User: The target is a DUF2299 domain-containing protein from Sulfolobaceae.

Target sequence: MTLDQEITEWVKELGMKVEKLEGNNFFQIKVTPPLGGPSVAILRPKMEDTYYIFTIVVDIDVETQLKVLRQIMLDLMRMNVEFFLTPQGKPDKLHLARLVFADGLTKNQMLENLTLVKNAAYLAITWLKNGEDLQ

Starting nanobody, numbered sequentially: QVKLEESGGGLVQAGGSLRLSCAASGSTSGILEMGWFRQAPGKEREFVADIIFYTDSTYYADSVKGRFTIYRDNYKNTVYLQMNSLKPEDTAVYYCNAYILSSRQYYWGQGTQVTVSS

Folding the sequences together gives this model.
Amino acid sequence: MTLDQEITEWVKELGMKVEKLEGNNFFQIKVTPPLGGPSVAILRPKMEDTYYIFTIVVDIDVETQLKVLRQIMLDLMRMNVEFFLTPQGKPDKLHLARLVFADGLTKNQMLENLTLVKNAAYLAITWLKNGEDLQ
Amino acid sequence: QVKLEESGGGLVQAGGSLRLSCAASGSTSGILEMGWFRQAPGKEREFVADIIFYTDSTYYADSVKGRFTIYRDNYKNTVYLQMNSLKPEDTAVYYCNAYILSSRQYYWGQGTQVTVSS
């Protein structure tokens, strides 16, 4: 069984919904927690890559949500997750991501990384929903 | 250490085409995004095109929409910019950049000159 297959089985064993994503990555799935909340993409870009990217993309509007985005970024600085805005011209997406190396990866480590990305996304989504009045 | 290398620039007549390439090498685990910017003499560097590697979503500046196409090689850490219907105002040094997750930062290439004559 490949690690791609093991990760897929691990998320199923944890009760998550798994969907295969279309795209140009060698392995890409979307996993959704059983009680709802943000879905996480798990990607391995190329067959020879020895890492996964765990990521969530959140829609934003920098022109109308600048204050909220500043608060999100201040809070995210305390979390062990990477964040960045795309596209570089006129951003409309906030990315939350973890690089997860395949060597020695355990089910618990997979879950820890999923949880980090999901919690960062939940924080961002909650701010975007509740914090627009700060303008 | 990460190195970005642009190529494919040159001199072309208005209405012509060029294809730029940008290859990333070194510690490139987790390339999430690659993009193209350009800078004409006396002007600020401006956004041209962007591609998100894990969604293949593409984005373009209004001035190049319909003429330029960004795409990536599925097997390499390489992005391309196909530039069609070139105009003299497209004359600039074109820079690529990449966001690399393992190092948590953007990297920039040294640029390649594109000159469009009327």

Advisor: All structures and binding outcomes here are predicted by a model rather than measured.

User: Weaker or stronger: the binder with E33R/R104E?

Advisor: Much weaker, in the prediction. Originally, binder Glu33 hydrogen-bonds to target Gln88, and binder Arg104 forms a salt bridge with target Glu82. With both charges reversed, no reliable pose emerges. Repulsion from Glu82 may contribute, but neither substitution is isolated.

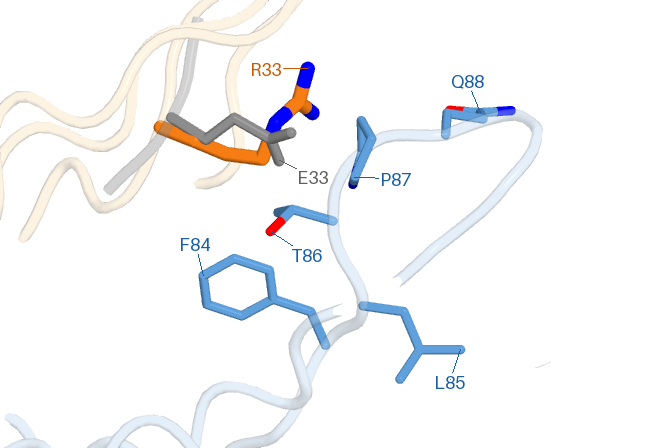
E33R near target Thr86 and Gln88, with the old side chain gray, the new orange and target residues blue. Throughout, dashed lines are the polar contacts of just the one model drawn; the description keeps to bonds found in a majority of the models.

User: With R104H, is binding tightened or loosened?

Advisor: Seemingly neither, as modelled. Histidine stays against target Glu82, replacing the salt bridge with a hydrogen bond, so a full positive charge appears dispensable.

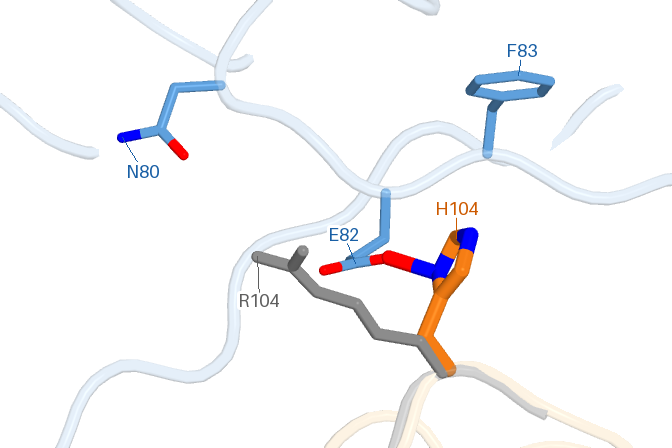
R104H beside target Glu82 and Phe83.

User: Is binding enhanced by L32M/Y99W?

Advisor: Yes, it is predicted to be, making this the best design so far. Met32 in CDR1 keeps leucine's contacts with target Ile53 and Phe84, while Trp99 in CDR3 keeps tyrosine's with Phe84. Flexible methionine and the broader ring may fit this hydrophobic patch better, though their contributions cannot be separated.

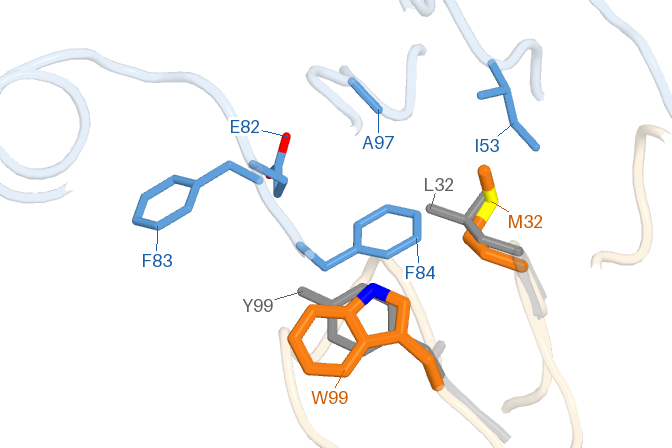
L32M/Y99W around target Ile53 and Phe84.

User: Weaker or stronger with Y54R/D56E in CDR2?

Advisor: Predicted binding is far weaker. Binder Tyr54 lay against target Leu43, Thr55 and His95, and binder Asp56 hydrogen-bonded to target Asn24. The pose now changes: Arg54 pairs with target Glu82, and Glu56 finds no lasting partner. The new salt bridge apparently cannot compensate.

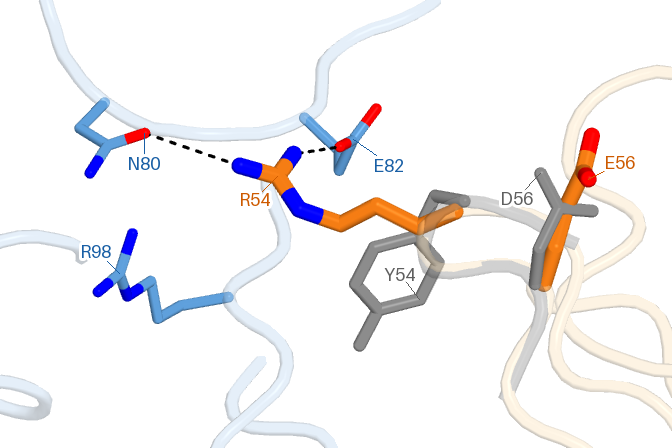
Y54R/D56E with target Glu82 and Arg98, the old binder overlaid on the new pose.

User: Does Y54D alone tighten or loosen binding?

Advisor: It tightens it greatly in the model, and is carried forward. Aspartate only grazes the target residues that tyrosine lay against, and the hydrogen bond to target His95 goes. However, binder Arg72 and the Phe53 backbone gain hydrogen bonds to target Asn25. Removing the ring may let the loop settle better.

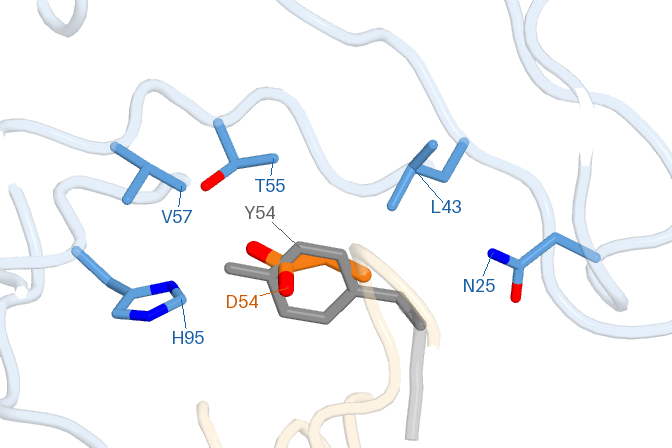
Y54D among target Asn25, Leu43, Thr55 and His95.

User: Is binding enhanced by D50R/Y59F/N97T/S102A?

Advisor: No, predicted binding is essentially unaltered. Binder positions 50 and 97 give up hydrogen bonds to target Gln88, while Arg50 gains a salt bridge with target Asp92. Phe59 moves from target Pro87 to Lys93, and position 102 stays peripheral. Gains and losses may cancel.

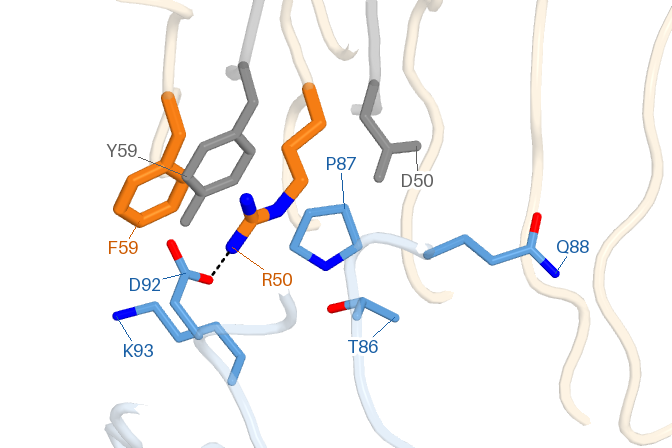
D50R and Y59F near target Pro87, Gln88, Asp92 and Lys93.

User: Weaker or stronger with E33L?

Advisor: Neither, by the prediction. Leucine keeps glutamate's contact with target Gln88 and also reaches Phe84. That looks like a reasonable hydrophobic match, but brings no clear benefit.

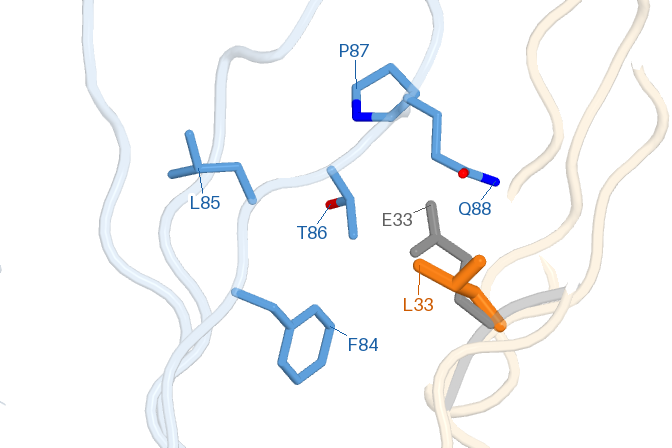
E33L beside target Phe84 and Gln88.

User: Does Y106H tighten or loosen binding?

Advisor: The model suggests neither. Histidine rests against target Gln88 as tyrosine did, so either ring seems to serve. Hydrogen bonds gained by binder Glu33 and Asp54 make no evident difference.

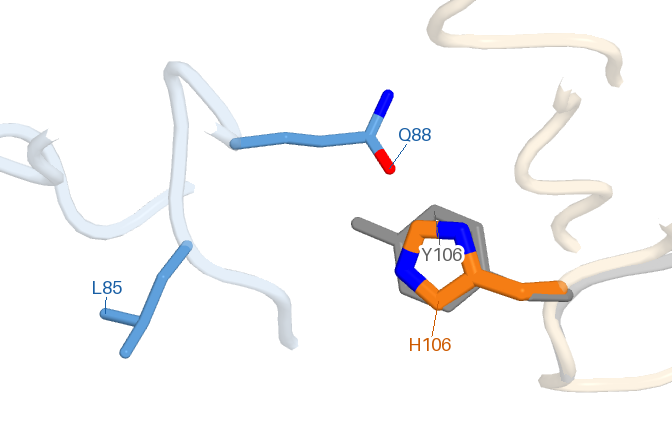
Y106H beside target Leu85 and Gln88.

User: Is binding enhanced by T28N/L101F/S102R/Y106I?

Advisor: No, it is predicted to be sharply diminished. Binder Asn28 remains peripheral. Phe101 touches more of the target than leucine did, including Phe84, and Arg102 reaches target Tyr51 and Leu99. But Ile106 lets go of target Gln88, and binder Met32 loses target Ile53. The added bulk may displace neighbouring contacts.

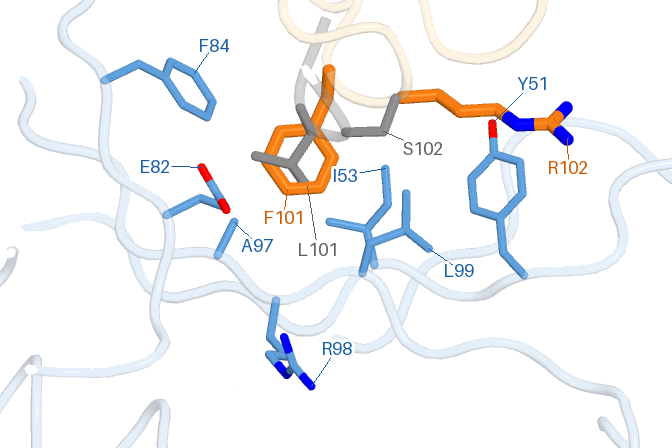
L101F and S102R near target Tyr51, Ile53, Phe84 and Leu99.

User: Weaker or stronger with I52L/F53W/Y59W/Y106E?

Advisor: Far weaker, as computed. Binder position 52 shifts from target Thr86 to His95, Trp53 keeps its backbone bond to target Asn25, and Trp59 adds target Lys93. Glu106 scarcely reaches target Gln88, which also loses contacts with binder Glu33 and Phe47. A poorer hold on Gln88 is one plausible cause.

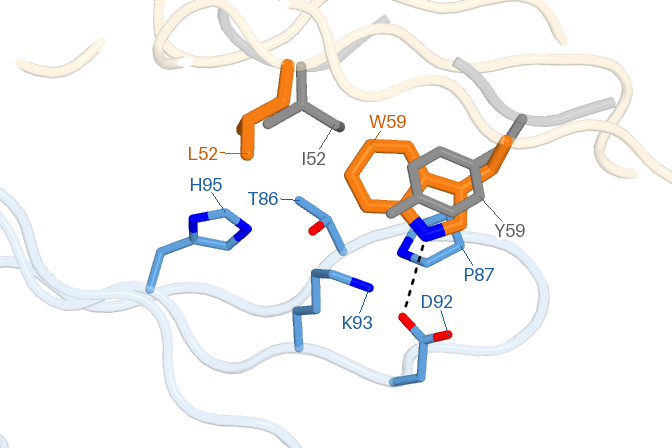
Y59W and I52L near target Thr86, Pro87, Lys93 and His95.

User: With I52Y, is binding tightened or loosened?

Advisor: Greatly loosened, the model suggests. Tyrosine abandons isoleucine's contact with target Thr86 to touch Phe84 and hydrogen-bond to His95. Despite these new partners, the ring is probably too large for the spot.

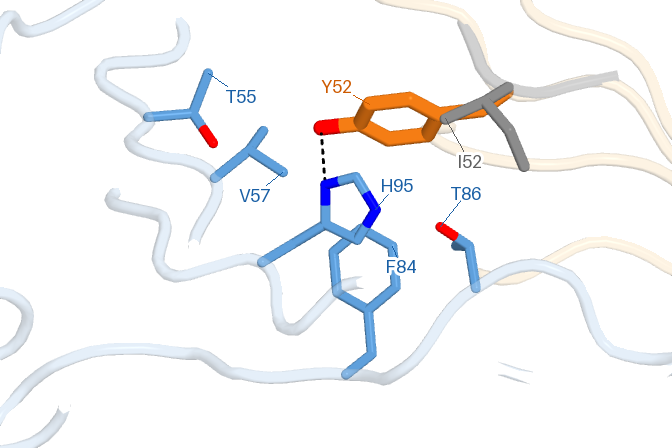
I52Y among target Phe84, Thr86 and His95.

User: Is binding enhanced by E33D/I52M/D56S/S102D?

Advisor: No, predicted binding falls steeply. Binder Asp33 hydrogen-bonds to target Gln88, Met52 keeps target Thr86, and Asp102 meets target Leu99. Ser56 retains only the bond to target Asn24's backbone, losing aspartate's other contacts there. That loss, or placing a charge against leucine, could be costly.

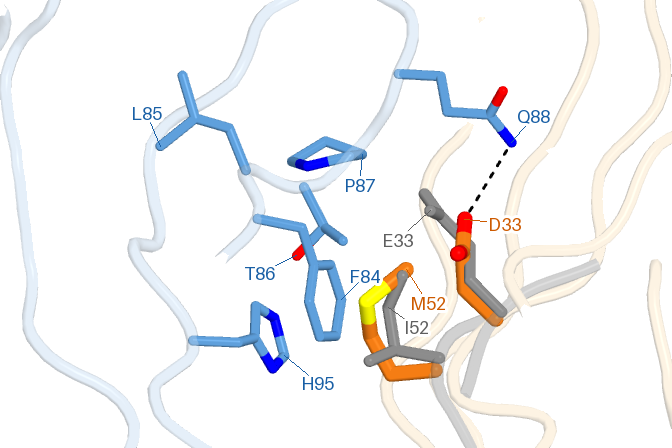
E33D and I52M near target Thr86 and Gln88.

User: Weaker or stronger with E33L/I52V/T55D/R104K?

Advisor: Stronger in the prediction, so this becomes the best design so far. Binder Leu33 spans target Phe84, Thr86 and Gln88, Val52 keeps Thr86, and Lys104 preserves the Glu82 salt bridge. Binder position 55 still has no steady contact, while binder Tyr59 gains target Gly89 and Lys90. E33L alone made little difference, so the gain presumably needs at least one of the other substitutions.

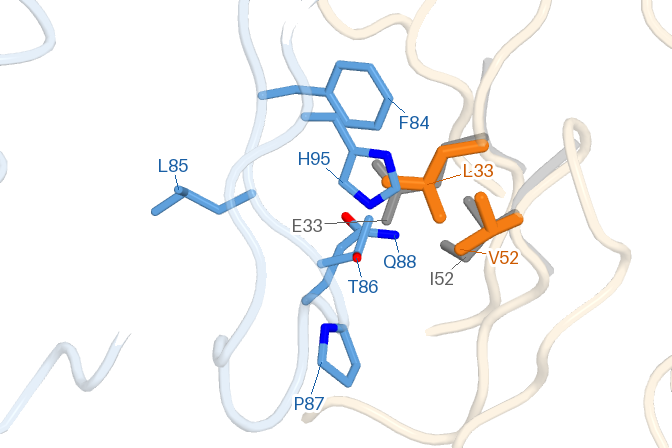
E33L and I52V near target Phe84, Thr86 and Gln88.

User: Does D56H/S102I/K104R/Y106H tighten or loosen binding?

Advisor: It is predicted to loosen it. Binder His56 trades aspartate's hydrogen bonds with target Asn24 for contacts with Gly23 and Gln28. Ile102 meets target Leu99, while Arg104 and His106 keep their partners. Those last two residues were tolerated earlier, so losing Asn24 is a reasonable suspect.

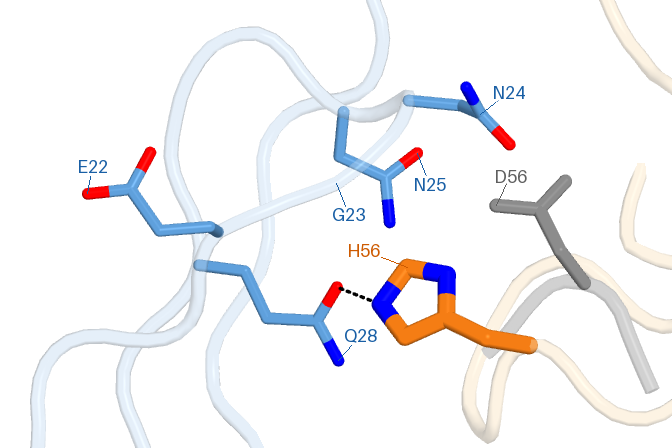
D56H near target Gly23, Asn24 and Gln28.

User: Is binding enhanced by D54Q/Y59F?

Advisor: No, it is essentially unchanged in the model. Binder Gln54 keeps the backbone bond to target Asn25 and adds contact with Leu43. Phe59 covers target Pro87, Gly89 and Lys90 as tyrosine did. Neither aspartate's charge nor tyrosine's hydroxyl seems essential.

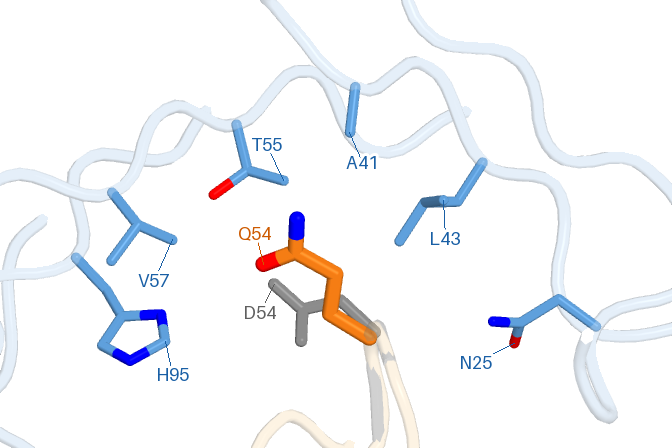
D54Q near target Asn25 and Leu43.

User: Weaker or stronger with L33K?

Advisor: Much weaker, by the prediction. Lysine keeps leucine's partners and hydrogen-bonds to the backbone of target Leu85, but binder Asp50 and Tyr59 lose contacts with the neighbouring target loop. A positive charge may be poorly accommodated here, consistent with the earlier Arg33 candidate.

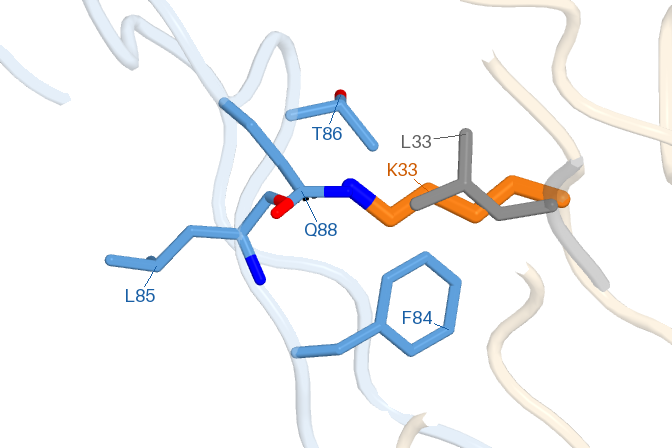
L33K near target Phe84, Leu85, Thr86 and Gln88.

User: Which design is best overall?

Advisor: The one carrying L32M/E33L/I52V/Y54D/T55D/Y99W/R104K. It has a confidently modelled interface and is predicted to bind far better than the starting nanobody.

Final sequence: QVKLEESGGGLVQAGGSLRLSCAASGSTSGIMLMGWFRQAPGKEREFVADIVFDDDSTYYADSVKGRFTIYRDNYKNTVYLQMNSLKPEDTAVYYCNAWILSSKQYYWGQGTQVTVSS

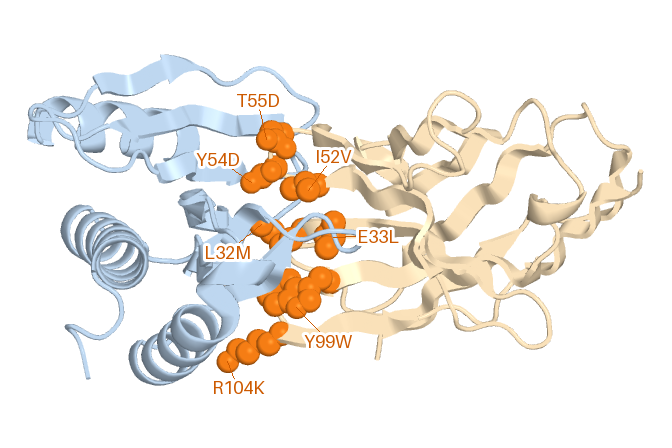
The final complex, target pale blue and binder pale orange, with side chains changed from the start as orange spheres.

User: What does this target want from a binder?

Advisor: The predictions favor hydrophobic cover for the target's strands around Ile53 and Phe84, supplied by binder Met32, Leu33, Trp99 and Leu101, with compact valine or isoleucine at 52 against target Thr86.

On the target's loops, they favor binder Asp56 bonding to Asn24, and aspartate or glutamine at 54 beside Asn25. Target Gln88 is held by binder Asp50 and Asn97, whose bonds appear replaceable, and a ring at 106. An aromatic residue at 59 covers target Pro87, while lysine, arginine or histidine at 104 suits target Glu82.

They disfavor a positive charge at binder position 33 and tyrosine at 52 or 54. Less certainly, since these substitutions came in groups, they argue against replacing Asp56, removing the ring at 106 or adding bulk at 101 and 102.